Client: How does a binder cover a helical face where hydrophobic side chains lie among charged ones? The target is a SLOG family protein from Ruminococcus.

Target sequence: MRIAIVGSRNLTVSMETLEKVLPWYTDEILSGGARGIDSCAKQYAKMKNMKYIEYLPEYEKYGRSAPLVRNIKLIVDSPMVYAFWDGKSRGTKYVISNCRKMGIPCKVFLLIDDDYTEVTPLD

Starting minibinder: SEFRRRNVEALAKVAYEEAERNPKYRDLLEKYKELIERAERRGDEEAYEEYVIQFFAALMAAER

The two are predicted to dock like this:
């Protein structure tokens, strides 16, 4: 199964946490190619020998909107999204919000006291 | 694939709803609605997706 992993440049997630929370049948990872969570996703895909696809910002085409547009292209290509969020990042919030509006399955892991906890968007 | 087509159509719906909610987007909505509808009539899936993404990007740029 293909899974997009999103989160901010200033967050990290351990390989142990990714191994715990991702479905065992995951075989392809999509990311935005940035530092932070995206870098952790890349490391995990490499460690597990998974197919890995990067979506890079197109600044020439979209200017200052390029990172947000890149994230929209990423989630459009994804049957499932995993978001790692500190509760504050506006970029990650925007991805979560658009997944909800678009009906794209999105699991949200909120950073609480240095641990990620899955939250249920509608409850 | 099937989920991608569904997701692009969902993005189009989100973009239309945002643009219709605020009169300041009227010209932008008119422009992109024509482009998207033309791509649909031609069966040009690549153009359809590109115009939907461009429309959404333009709404984000105009939000402020």
């Amino acid at each position: 199964m293909r899974i997009a992993i999103v989160g901010s440049r200033n967050l990290t997630v351990s390989m142990e946490t990714l191994e715990k929370v991702l479905p065992w049948y995951t075989d392809e990872i999509l990311s935005g190619g940035a530092r932070g969570i995206d870098s952790c996703a890349k490391q995990y895909a490499k460690m597990k020998n998974m197919k890995y696809i990067e979506y890079l910002p197109e600044y020439e085409k979209y200017g200052r909107s390029a990172p947000l547009v890149r994230n929209i292209k990423l989630i459009v290509d994804s049957p499932m999204v995993y978001a790692f969020w500190d509760g504050k990042s506006r970029g990650t919030k925007y991805v979560i919000s658009n997944c909800r509006k678009m009906g794209i399955p999105c699991k949200v892991f909120l950073l609480i006291d240095d641990d990620y906890t899955e939250v249920t968007p509608l409850d | 694939s099937e989920f991608r087509r569904r997701n692009v159509e969902a993005l189009a719906k989100v973009a239309y709803e945002e643009a219709e909610r605020n009169p300041k987007y009227r010209d932008l909505l008119e422009k992109y609605k024509e482009l998207i509808e033309r791509a649909e009539r031609r069966g040009d899936e690549e153009a359809y997706e590109e115009y939907v993404i461009q429309f959404f990007a333009a709404l984000m740029a105009a939000e402020r």

Consultant: It has to bury greasy surface while leaving charges paired or in water. The starting design uses helices 1 and 3. All structures and binding effects here are computed, not measured. Each mutation is in the binder, and each design is compared with the template, the best one so far.

Client: What about p.Arg4Gln, p.Val8Ala and p.Ile53Lys? Arg4 pairs with target Asp77 and touches Val76, Val8 grazes Val76, and Ile53 lies against target Lys73.

Consultant: The design ranks far lower, with no reliable bound arrangement. Placing a lysine beside target Lys73 may cause repulsion, but the mutations aren't separated.

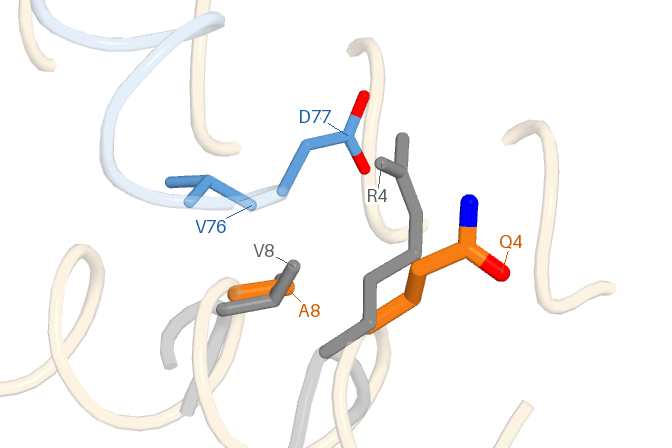
Mutations p.Arg4Gln and p.Val8Ala, overlaid on the earlier pose near target Val76 and Asp77, with old side chains gray, new ones orange and target residues blue. In every panel, a dashed line is a polar contact in that particular model; some don't hold up in repeat predictions, and the text doesn't count them.

Client: And p.Phe56Ala, p.Met60Gln and p.Ala61Leu? Phe56 contacts target Ile72 and Tyr94, Met60 covers Leu68, Val69 and Tyr94, and Ala61 brushes Ser65.

Consultant: Predicted binding is stronger, and this becomes the template. Ala56 and Gln60 make only light contact, Leu61 meets target Leu68, and binder Glu50 gains a salt bridge to target Lys73. Perhaps shedding bulk lets helix 3 settle differently.

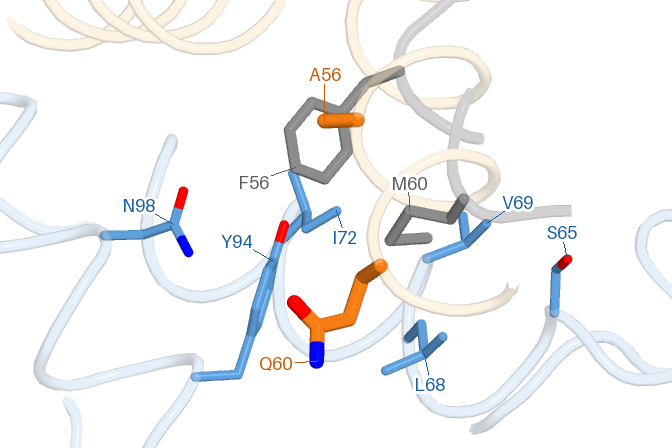
Mutations p.Met60Gln and p.Phe56Ala near target Leu68, Ile72 and Tyr94.

Client: Suppose we make p.Glu50Tyr, p.Ala57Val and p.Leu61Phe. Glu50 engages target Tyr62 and Lys73, Ala57 touches Leu68 and Val69, and Leu61 touches Leu68.

Consultant: That ranks worse. Val57 keeps its partners, but Tyr50 only rests on target Tyr62, and Phe61 shifts to target Arg64 and Ser65. Losing Glu50's hydrogen bond and salt bridge may contribute.

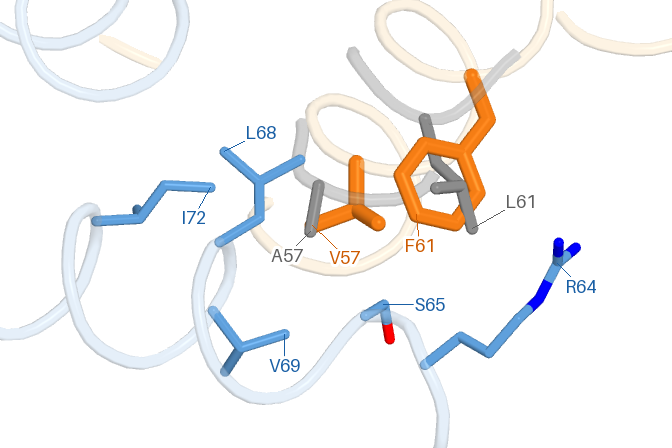
Mutations p.Ala57Val and p.Leu61Phe near target Arg64, Ser65, Leu68 and Val69.

Client: What of p.Arg4His with p.Val8Pro? Arg4 has its salt bridge to target Asp77, and Val8 sits on Val76.

Consultant: The predicted effect is strongly negative, and no dependable pose emerges. Proline lacks the backbone NH that a helix needs, so it may distort helix 1.

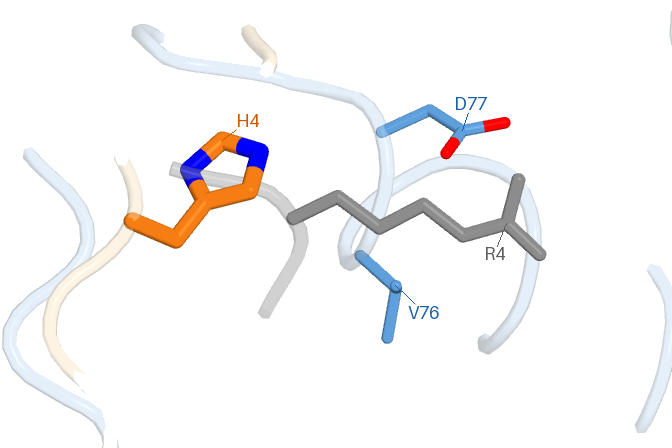
Mutations p.Arg4His and p.Val8Pro, overlaid on the earlier pose near target Val76 and Asp77.

Client: And p.Arg4Gln alone, at that same contact with target Asp77?

Consultant: It ranks about level, so the template stays. Gln4 hydrogen-bonds to Asp77, apparently an adequate substitute for the salt bridge. That points toward the other mutations in the first design, although its template differed.

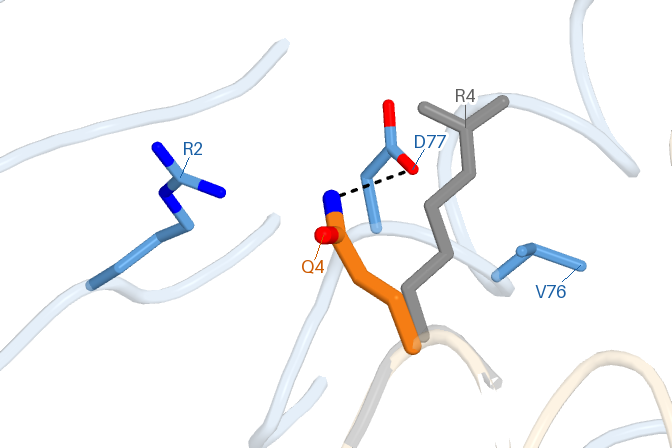
Mutation p.Arg4Gln near target Val76 and Asp77.

Client: Leu11 leans on target Met102. What does p.Leu11Ser do?

Consultant: Predicted binding is essentially unchanged, and Leu11 stays. Serine still reaches Met102, while binder Glu18 pairs with target Lys101. A large hydrophobe seems unnecessary here.

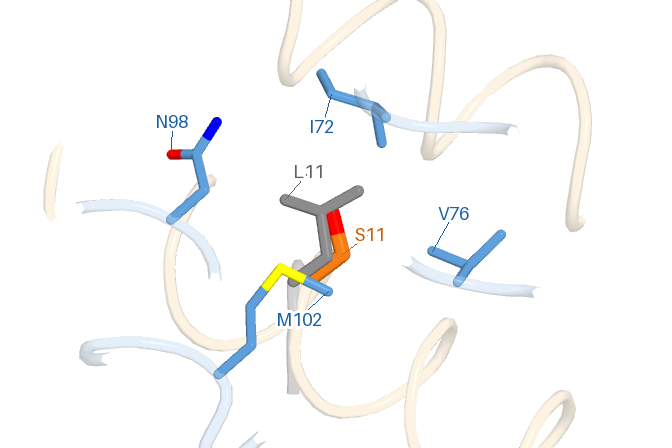
Mutation p.Leu11Ser near target Ile72, Val76 and Met102.

Client: How about p.Ala10Asn, p.Ile53Val and p.Gln60Lys? Ala10 touches target Met102, Ile53 touches Ile72 and Lys73, and Gln60 skims Leu68 and Tyr94.

Consultant: The predicted effect is neutral, so none is kept. Asn10 hydrogen-bonds to the backbone of target Met102, Val53 retains its partners, and Lys60 lies along Leu68 and Tyr94. The similar contacts may explain the tie.

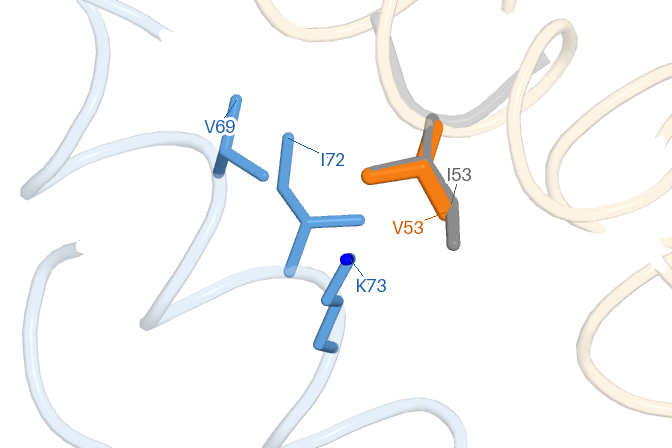
Mutation p.Ile53Val near target Val69, Ile72 and Lys73.

Client: What about p.Ala57Val by itself, where alanine faces target Leu68 and Val69?

Consultant: It ranks much the same and isn't adopted. Valine touches the same residues, so the earlier drop that included it probably comes from Tyr50, Phe61 or the combination.

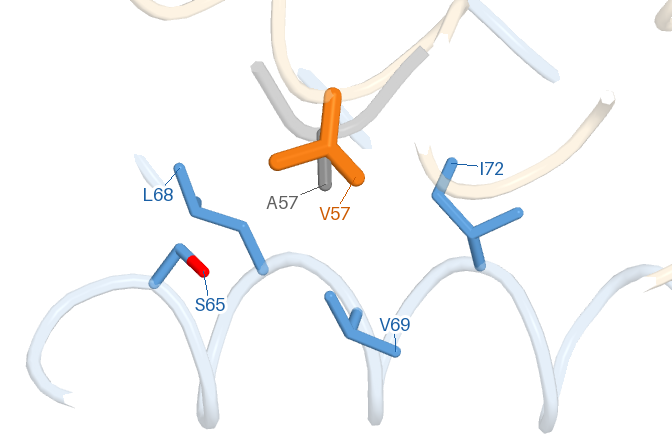
Mutation p.Ala57Val near target Leu68 and Val69.

Client: Consider p.Gln54Ser, p.Ala56Ile and p.Gln60Asn. Gln54 rests on target Tyr62, Ala56 grazes Ile72, and Gln60 skims Leu68 and Tyr94.

Consultant: Together they are predicted to impair binding. Asn60 meets target Leu68, but Ile56 makes only glancing contacts. Ser54 hardly reaches target Tyr62, and binder Glu50 stops packing there, so poorer coverage of that ring is a plausible cause.

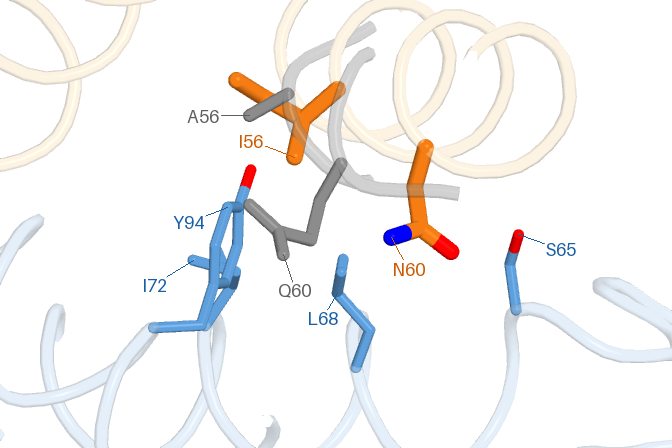
Mutations p.Gln60Asn and p.Ala56Ile near target Leu68, Ile72 and Tyr94.

Client: And p.Phe3Gln with p.Asn7Asp? Phe3 spans target Arg2, Asp77, Ser78 and Pro79. Asn7 hydrogen-bonds to the backbone of target Val76 and Ser78.

Consultant: Predicted binding is much weaker. Gln3 touches target Pro79 and bonds to Ser78's backbone, while Asp7 stays against Val76 and Ile104 without its hydrogen bonds. Aspartate cannot donate to backbone carbonyls as asparagine can, a likely cost, though Gln3 may share the blame.

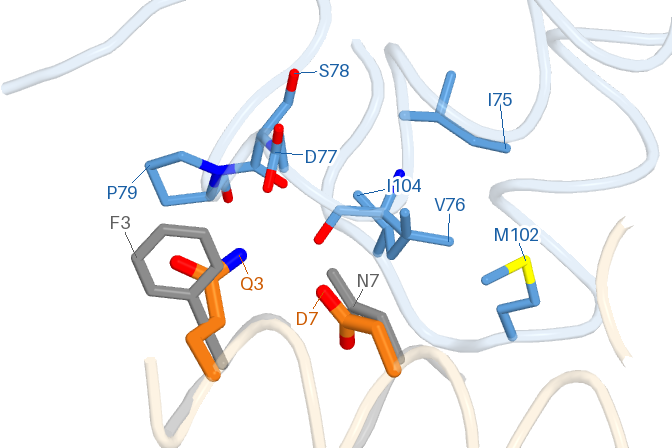
Mutations p.Asn7Asp and p.Phe3Gln near target Val76, Ser78, Pro79 and Ile104.

Client: What happens with p.Ala10Tyr, p.Gln54Phe and p.Ala57Ile? The old residues touch target Met102, Tyr62, and Leu68 with Val69, respectively.

Consultant: The design ranks far worse. Those contacts persist, with Phe54 adding target Val69 and Ile57 adding Ile72. The contacts don't explain the drop, though crowding is possible.

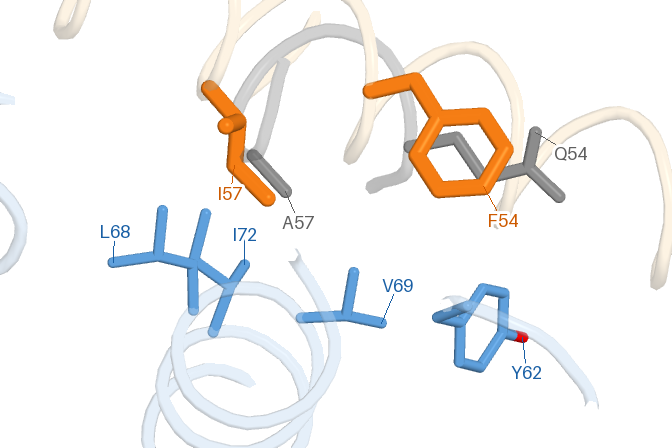
Mutations p.Ala57Ile and p.Gln54Phe near target Tyr62, Leu68, Val69 and Ile72.

Client: Ile53 sits against target Ile72 and Lys73. How does p.Ile53Trp fare?

Consultant: It ranks lower. Tryptophan also reaches target Val76, but binder Glu50 loses its salt bridge and Gln54 leaves target Tyr62. The big ring seems to disturb its neighbors, whereas valine appears to fit.

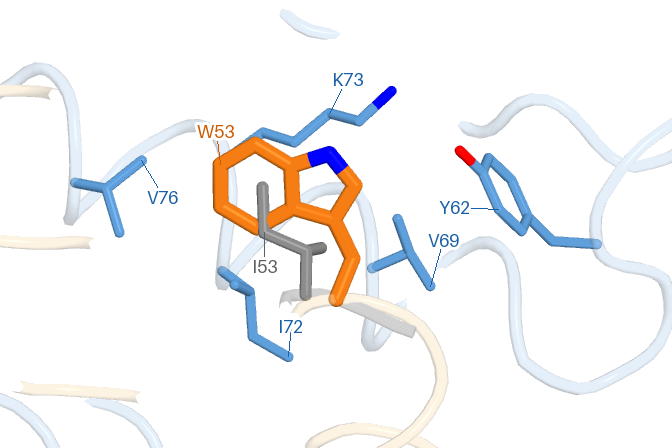
Mutation p.Ile53Trp near target Ile72, Lys73 and Val76.

Client: What about p.Arg21Ser and p.Glu40Lys? Neither old residue consistently touches the target.

Consultant: The predicted effect is positive, and both enter the template. The new residues make no lasting contact either, so the interface offers no explanation. An effect on the binder's own fold is conceivable.

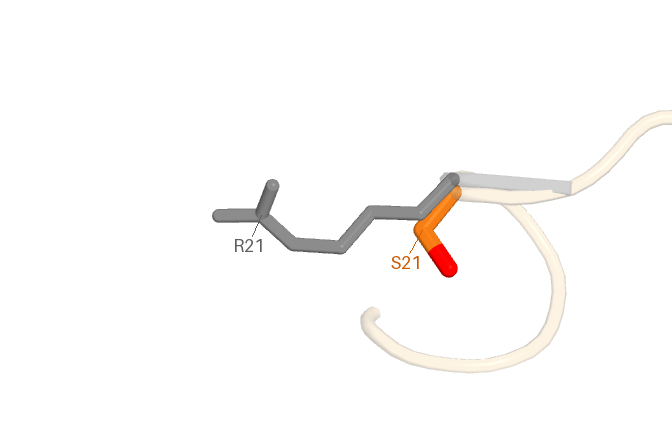
Mutation p.Arg21Ser, with no target residue near enough to draw.

Client: And p.Glu50Gly with p.Gln54Leu? Both old residues contact target Tyr62, and Glu50 also pairs with Lys73.

Consultant: That ranks much lower. Leu54 still touches target Tyr62, but Gly50 holds nothing, and binder Ala57 loses target Val69. Glycine removes the hydrogen bond and salt bridge and may also loosen the helix.

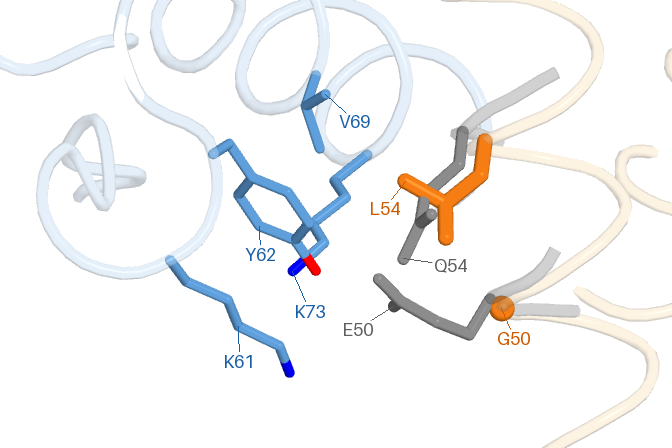
Mutations p.Glu50Gly and p.Gln54Leu near target Tyr62 and Lys73.

Client: Phe3 lies across target Asp77, Ser78 and Pro79. What does p.Phe3Ile do?

Consultant: It is predicted to improve binding and joins the template. Ile3 touches only Pro79. A compact hydrophobe may suit the proline ring without pressing on its polar neighbors.

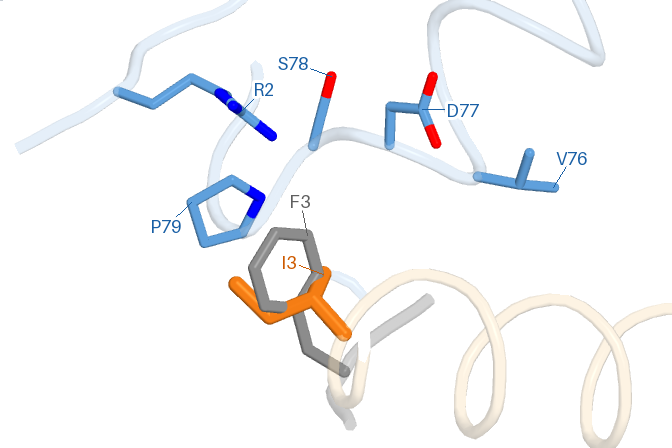
Mutation p.Phe3Ile near target Asp77, Ser78 and Pro79.

Client: How about p.Ile3His and p.Val14Gln? Ile3 rests on target Pro79, and Val14 on Lys101 and Met102.

Consultant: Predicted binding is weaker. His3 keeps target Pro79, but Gln14 loses Met102, and binder Asn7 no longer bonds to target Ser78. A new hydrogen bond from binder Gln60 to target Asn98 doesn't compensate. Polar groups may suit these greasy spots poorly.

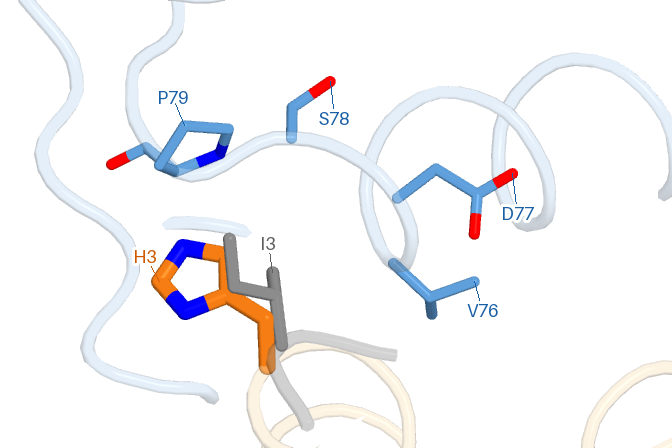
Mutation p.Ile3His near target Ser78 and Pro79.

Client: And p.Val8Glu with p.Gln60Arg? Val8 touches target Val76, and Gln60 touches Tyr94.

Consultant: The pair ranks worse. Glu8 remains on target Val76 and Arg60 adds Leu68, but binder Glu50, Gln54 and Ala57 each lose a contact. A charge against valine may be costly, or arginine may nudge helix 3 aside.

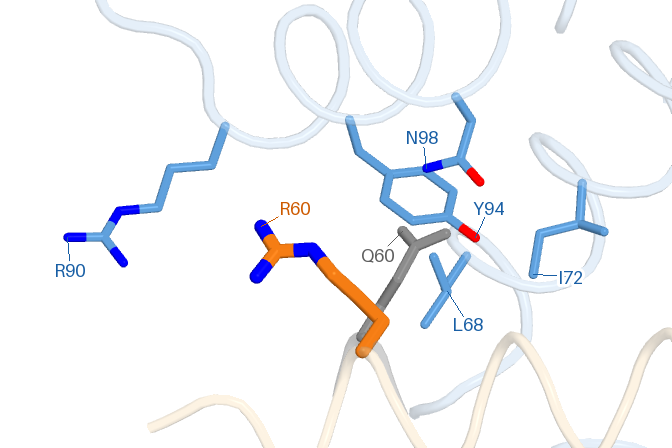
Mutation p.Gln60Arg near target Leu68, Arg90 and Tyr94.

Client: Which design comes out best?

Consultant: The one carrying p.Phe3Ile, p.Arg21Ser, p.Glu40Lys, p.Phe56Ala, p.Met60Gln and p.Ala61Leu. It ranks far higher than the start, with a confidently predicted interface.

Final sequence: SEIRRRNVEALAKVAYEEAESNPKYRDLLEKYKELIERAKRRGDEEAYEEYVIQFAAALQLAER

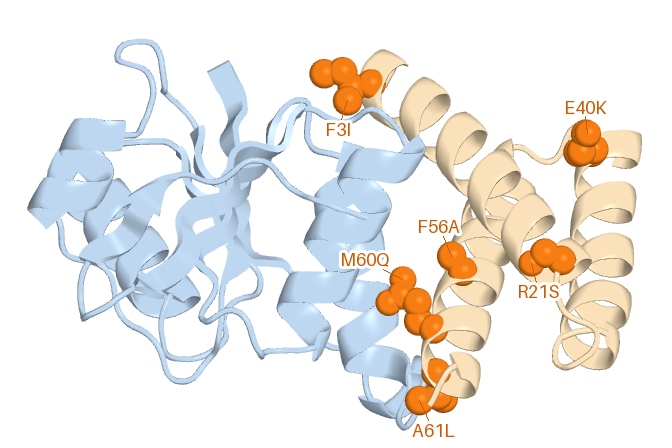
The final complex, with the target pale blue, the binder pale orange and side chains that differ from the start as orange spheres.

Client: So what does this target want from a binder?

Consultant: The predictions favor modest hydrophobes around well-placed polar groups. On the polar side, that means Asn7 for the backbone of target Val76 and Ser78, and Glu50 for target Tyr62 and Lys73, with binder Gln54 also covering Tyr62. That evidence comes from combined mutations. Position 4 can meet target Asp77 with arginine or glutamine.

For packing, they favor isoleucine at 3 on target Pro79, valine at 8 on Val76, valine at 14 by Met102, isoleucine or valine at 53 on Ile72, and alanine or valine at 57 on Leu68 and Val69. Binder Ala56, Gln60 and Leu61 are favored as a set, while position 11 tolerates serine.

They argue against tryptophan at 53 and, less directly, against lysine there, aspartate at 7, proline at 8, glycine at 50, and enlarging positions 10, 54 and 57 together.